Engineer: This site on a bacterial CarD-like/TRCF RNAP-interacting domain-containing protein mixes exposed strand backbone, greasy side chains and charged groups. How does a nanobody cover the nonpolar parts while still giving the polar ones partners?

The target sequence is: MFHIGEKIIYPAHGIGIIDRIEEKIMIGRKESFYIIKIVENGATIMTPMDNADKVGLRGIASKKDVNKVLKIIRKVVPINLNENWNRRQKGYFNKIKTGSLFEIAEVYRDLCLLETEKGLSFGERKMLENARNLIICEIAEAKGIKLEKAERLVKKSLN

The starting nanobody, numbered sequentially along the chain rather than by an antibody scheme, is: QVQLQESGGGSVQAGGSLRLSCVASGSISSFFQGDWYRQAPGKQRELVAGIDSKGAPSYGDFVKGRFTISRDNAKNTVYLQMDSLKPEDTAVYYCAAYGQDGELSLLLYWGHGTQVTVSS

Folding the sequences together gives this model.
């Protein structure tokens, strides 16, 4: 259960704040909702409280988890060149949708490597930018540091 | 980005009528549900009326048959016809619209509000 004022991660959308808990009658049924404000773009999302786990809502990563993320980004993993491009793109998309910072870190690492070896399509570049932004924003929040410093930590890990 | 714009507010004598409109613009194909809320000075925001994707309306108890909500999906517009207005209906009226965010959540959009003033 999340509390009012708590910062959380909403999968694919990034950092949100629990603005309030509200009962509403929707489609003839009374439900309790988290009213969530997404920090980056100001969007308001209403999530039925019973759906919070299915959506994958979670707290901000611990500093320990951030260290694991940086280790994942640093790890040298070969790209499977035999894998179908469409299958690979779907796999990356699905990993980002889980909201797992570890899986997003794997996508980010893989796309960075693919960029240096083959270059990226427009869609791959958009996905790279999305994964990068999700990682940097959460690291900054988890460590209580500015975005610029979090960005430097992430770039340092790629080298 | 989706924006909601209310219109049709203004001043009217008690017993009069107003028709509020809420037009959605931007990248939205249809609303799952549209609501009208109101907030008088010093009071909590309260639900006036709602209309779902099937066109089924609901109303707050204080409405007592005086207001009618409707929608025009082709224009992405929700309407609130307000008849037999009373001074206690004086408030800022807000449109709220609910879009889907996947299967499990809703995106909530708010308009900026339109003032309704009813003189005795």
């Amino acid at each position: 259960m999340f509390h009012i004022g708590e910062k959380i991660i909403y999968p694919a959308h990034g950092i949100g704040i629990i603005d309030r808990i509200e009962e509403k009658i929707m489609i003839g049924r009374k439900e309790s909702f988290y009213i969530i404000k997404i920090v980056e773009n100001g969007a308001t999302i209403m999530t039925p409280m019973d759906n919070a786990d299915k959506v994958g809502l979670r707290g901000i990563a611990s500093k320990k988890d951030v260290n694991k993320v940086l280790k994942i980004i640093r790890k040298v993993v070969p790209i499977n060149l035999n894998e179908n491009w469409n299958r690979r793109q779907k796999g990356y998309f699905n990993k980002i949708k889980t909201g797992s910072l570890f899986e997003i870190a794997e996508v980010y690492r893989d796309l960075c490597l693919l960029e240096t070896e083959k270059g990226l399509s427009f869609g791959e570049r958009k996905m790279l930018e999305n994964a990068r932004n999700l990682i940097i924003c959460e690291i900054a929040e988890a460590k209580g540091i500015k975005l610029e410093k979090a960005e430097r930590l992430v770039k340092k890990s790629l080298n | 980005q989706v924006q909601l714009q209310e219109s049709g507010g203004g001043s009217v004598q008690a017993g009069g009528s107003l028709r509020l409109s809420c037009v959605a613009s931007g990248s939205i194909s249809s609303f799952f549900q549209g609501d009208w809320y109101r907030q008088a000075p010093g009071k909590q925001r309260e639900l006036v009326a709602g209309i779902d994707s099937k066109g089924a309306p609901s109303y707050g108890d204080f409405v007592k048959g005086r207001f009618t909500i409707s929608r025009d999906n082709a224009k992405n517009t929700v309407y609130l016809q307000m008849d037999s207005l009373k001074p206690e209906d004086t408030a800022v009226y807000y449109c709220a619209a609910y879009g889907q965010d996947g299967e499990l959540s809703l995106l909530l959009y708010w308009g900026h509000g339109t003032q309704v003033t009813v003189s005795s």

Analyst: Mostly through CDR3, which runs along a target strand, with binder L106 and L108 hydrogen bonding backbone to backbone with target M46 and T44. Every structure and outcome here is computed, with no experimental measurement behind it.

Engineer: The first round is L106Y, in CDR3. What happens?

Analyst: It ranks better and becomes the incumbent. Tyrosine keeps leucine's backbone bond to target M46 and adds contact with target M26 and F33. The broad ring probably covers nonpolar surface that leucine leaves open.

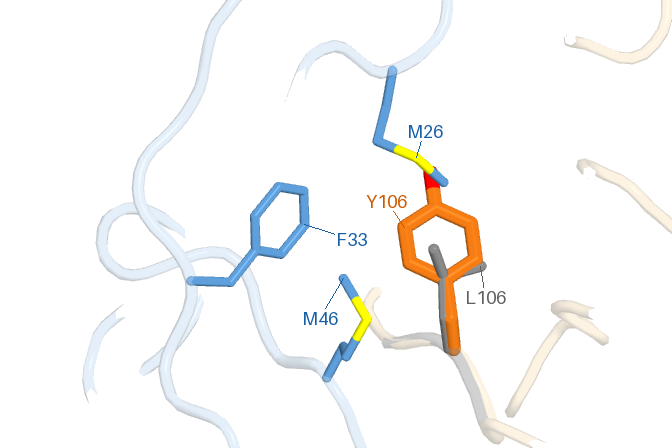
L106Y with target M26, F33 and M46, showing the old side chain in gray, the new one in orange and target residues in blue. Throughout, dashed lines are the polar contacts of just the one model drawn; some don't hold up in repeat predictions, and the text doesn't count them.

Engineer: What about L108M, further along that loop?

Analyst: It is predicted to be neutral, so leucine stays. Methionine keeps the backbone bond and side-chain contact with target T44, and also reaches I35 and M46. Binder Y37 and L47 gain contact with target E22 and K24 respectively, while binder Y98 stops resting against K24. Contacts shift without a net benefit.

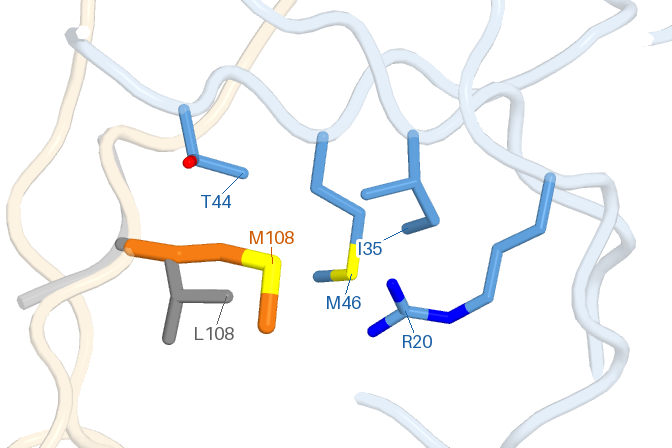
L108M with target R20, I35, T44 and M46.

Engineer: And Y98V, also in CDR3?

Analyst: That is predicted to weaken binding. The tyrosine hydrogen bonds to target K24 and lies against K24 and M46, whereas valine touches only M46, presumably being too short and lacking a polar tip. Binder D101 also loses its bond to target H13, and binder S105 its close fit against target T47.

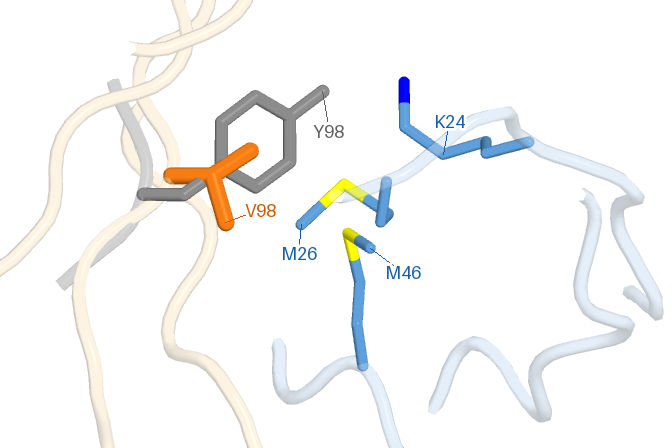
Y98V with target K24, M26 and M46.

Engineer: How does S105Q fare?

Analyst: It ranks far lower. This CDR3 serine hydrogen bonds to target Y10 and T47. Glutamine leans on target I45 and T47 but makes neither bond, and the link from binder D101 to target H13 goes too. Its polar end probably reaches past partners that a short hydroxyl meets neatly.

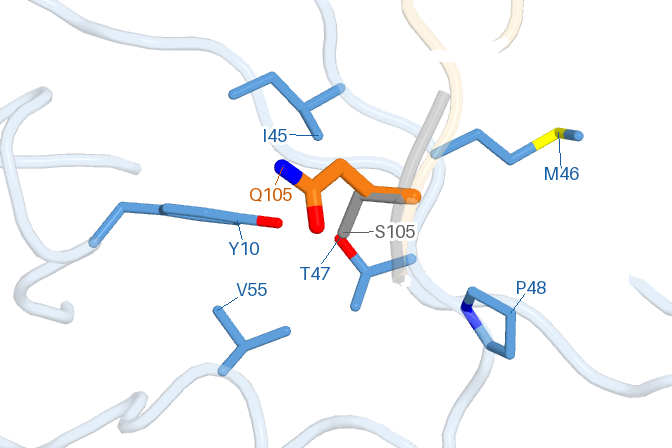
S105Q with target Y10, I45, M46, T47, P48 and V55.

Engineer: What does L107A do?

Analyst: It is predicted to destabilize the complex. Binder L107 sits against target I45, while alanine only grazes T44 and I45. Binder D101 picks up contact with I45, but that apparently does not replace the lost nonpolar bulk.

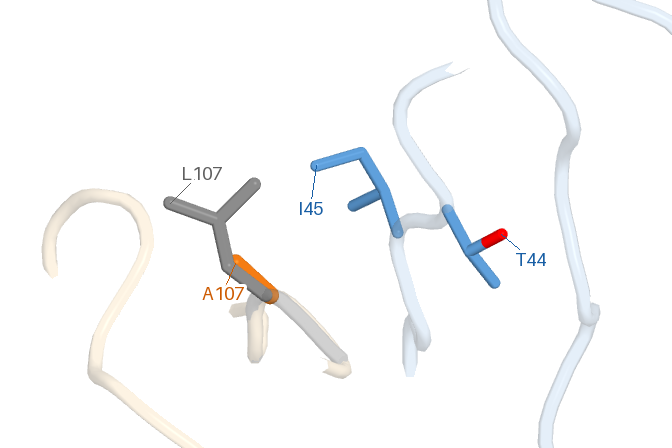
L107A with target T44 and I45.

Engineer: And Y98Q?

Analyst: It ranks far worse than the incumbent. Glutamine retains contact with target M46 but loses both tyrosine's hydrogen bond to K24 and its contact with that side chain. Being polar seems insufficient without the ring's reach and rigidity.

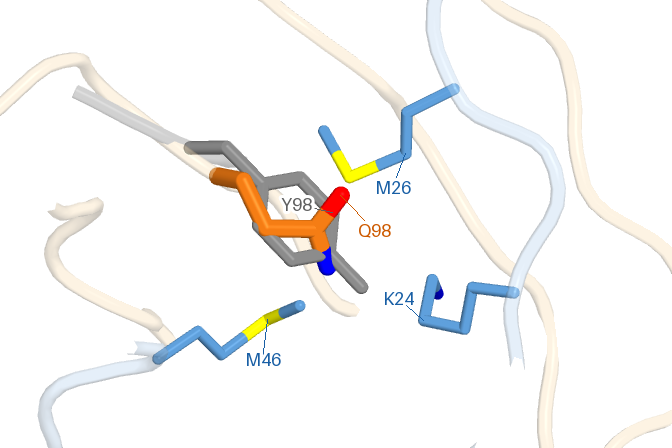
Y98Q with target K24, M26 and M46.

Engineer: What is the result for L108W?

Analyst: It is predicted to be strongly deleterious. Leucine lies against target T44 and pairs with its backbone, but the tryptophan variant has no reliable modelled placement, so its contacts cannot be read. The indole may simply be too bulky beside the paired strands.

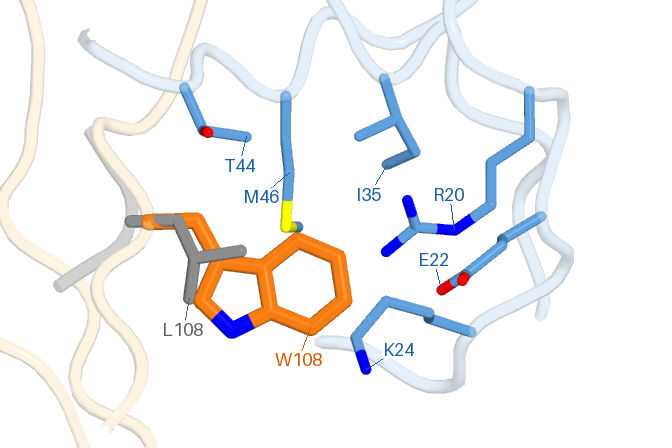
L108W with target R20, E22, K24, I35, T44 and M46.

Engineer: How about Y106F?

Analyst: It ranks about the same, and tyrosine stays. Phenylalanine preserves the contacts with target M26 and F33 and the backbone bond to M46. That suggests the ring does the work and the hydroxyl adds little.

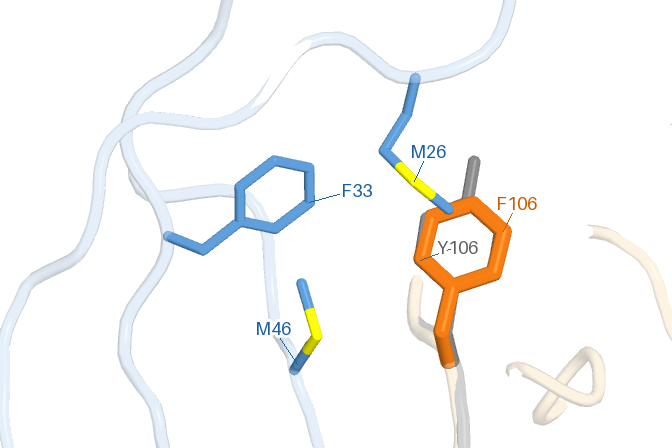
Y106F with target M26, F33 and M46.

Engineer: And Y106I?

Analyst: It is predicted to weaken binding sharply. Isoleucine keeps the backbone bond and touches target F33 and M46, but gives up M26. Binder Q33 also loses M26, and target K24 loses its salt bridge to binder D35 and its hydrogen bond to binder Y98. A flat ring here may help seat the neighbouring residues in a way a branched chain cannot.

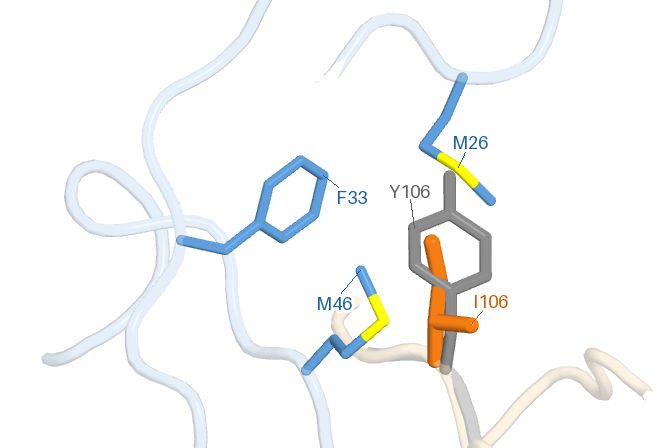
Y106I with target M26, F33 and M46.

Engineer: Where does L107V land?

Analyst: Roughly level with the incumbent, which keeps its leucine. Valine gives up the contact with target I45 and only brushes T44, so the contacts do not explain why it is tolerated when alanine is not. Its extra bulk or its preference for an extended backbone may help.

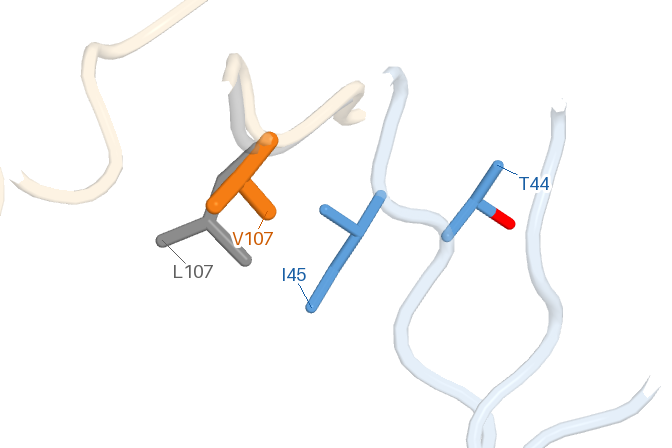
L107V with target T44 and I45.

Engineer: What comes of L108D?

Analyst: It is predicted to destabilize the complex severely, and no trustworthy arrangement emerges to compare with leucine's hold on target T44. A carboxylate would plausibly pay to shed water in this partly nonpolar spot, and aspartate is also a poor strand former.

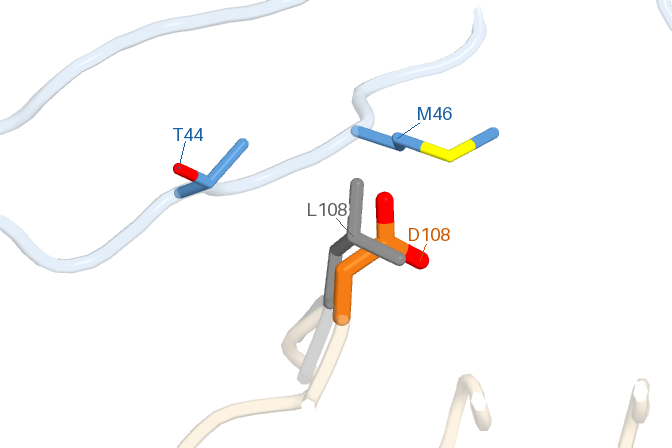
L108D laid onto the incumbent's pose, with target T44 and M46.

Engineer: And L108V?

Analyst: It is predicted to be beneficial, so the incumbent now carries L106Y+L108V. Valine keeps both the backbone bond and the contact with target T44, and adds M46. Binder Y37 gains contact with target E22, while binder Y98 no longer rests against K24. Methionine makes those same changes without benefit, so contacts alone do not explain the gain. Valine's compact, beta-branched shape may suit the strand pairing.

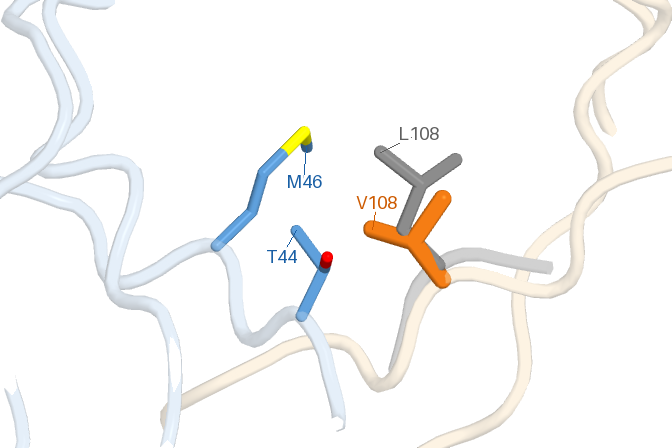
L108V with target T44 and M46.

Engineer: How does Y98S do on that incumbent?

Analyst: It ranks far lower. Tyrosine here hydrogen bonds to target K24 and covers M26 and M46, while serine scarcely reaches M46. Binder Q33 loses its bond to the target I25 backbone, and binder D101 its bond to target Y10. A hydroxyl on so short a side chain seems unable to stand in for tyrosine's.

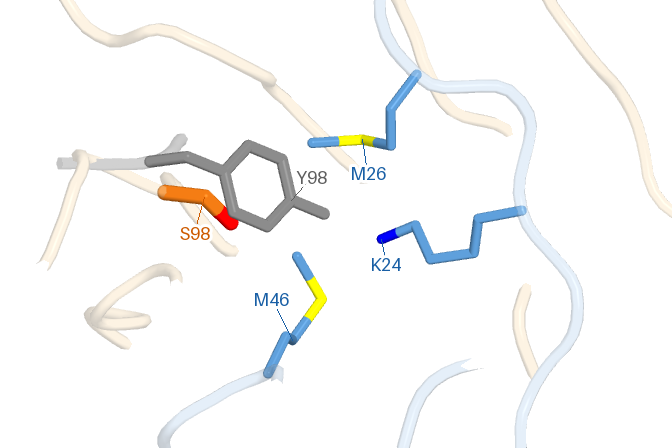
Y98S with target K24, M26 and M46.

Engineer: And Y98F?

Analyst: That mutation is predicted to weaken binding greatly. Phenylalanine still covers target M26 and M46 and touches K24, but cannot hydrogen bond to it. Every replacement at this position loses that bond and ranks lower, which points to a hydroxyl held at the ring's full reach. The contacts do not say why valine's penalty is milder.

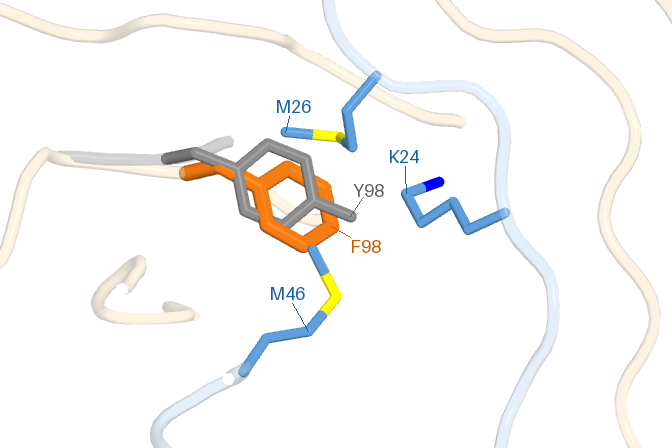
Y98F with target K24, M26 and M46.

Engineer: What about D101E, in CDR3?

Analyst: It ranks higher and is carried forward. Aspartate hydrogen bonds to target Y10 and H13. Glutamate gives up Y10, keeps the H13 bond and settles against H13 and I45. The extra methylene probably adds useful surface contact while preserving the charge.

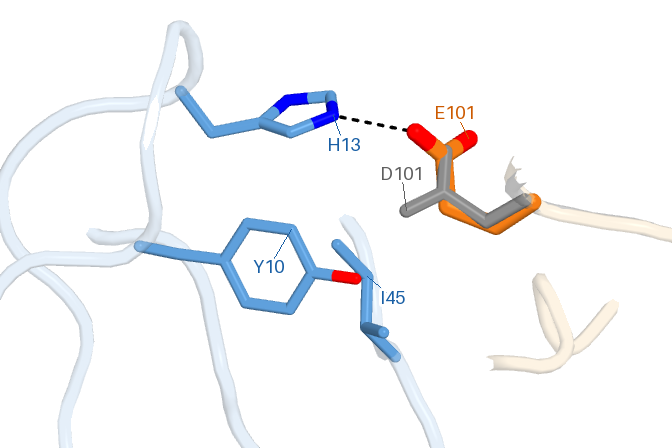
D101E with target Y10, H13 and I45.

Engineer: Which design is best overall?

Analyst: The one carrying D101E+L106Y+L108V. It ranks far better than the start, and its interface is predicted with confidence.

Its sequence is: QVQLQESGGGSVQAGGSLRLSCVASGSISSFFQGDWYRQAPGKQRELVAGIDSKGAPSYGDFVKGRFTISRDNAKNTVYLQMDSLKPEDTAVYYCAAYGQEGELSYLVYWGHGTQVTVSS

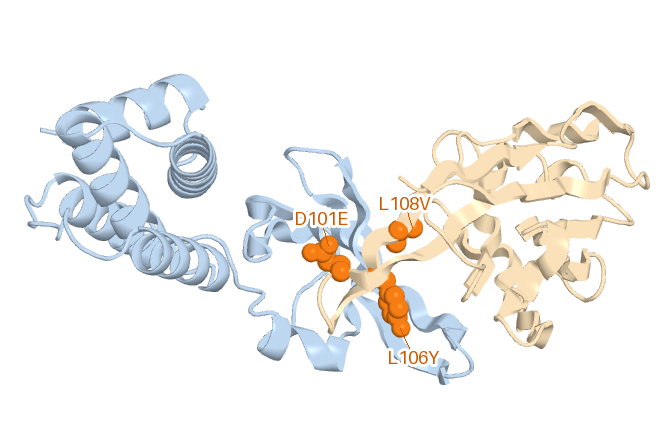
The whole final complex, with the target in pale blue, the binder in pale orange and side chains that differ from the start as orange spheres.

Engineer: So what does this target want from a binder?

Analyst: The predictions favor a CDR3 paired with the backbone of target T44 and M46. Along that stretch, they favor an aromatic ring at binder 106 over target M26 and F33, leucine or valine at binder 107, and a compact valine at binder 108.

On the polar side, they favor tyrosine at binder 98 for target K24, serine at binder 105 for target Y10 and T47, and glutamate at binder 101 for target H13. In the final model, binder D35 and Y37 also engage target K24, and binder L104 meets target N51, K54 and V55, though no round varies them.

They disfavor losing the tyrosine at binder 98, even just its hydroxyl, along with glutamine at 105, isoleucine at 106, alanine at 107, and a very bulky or acidic side chain at 108.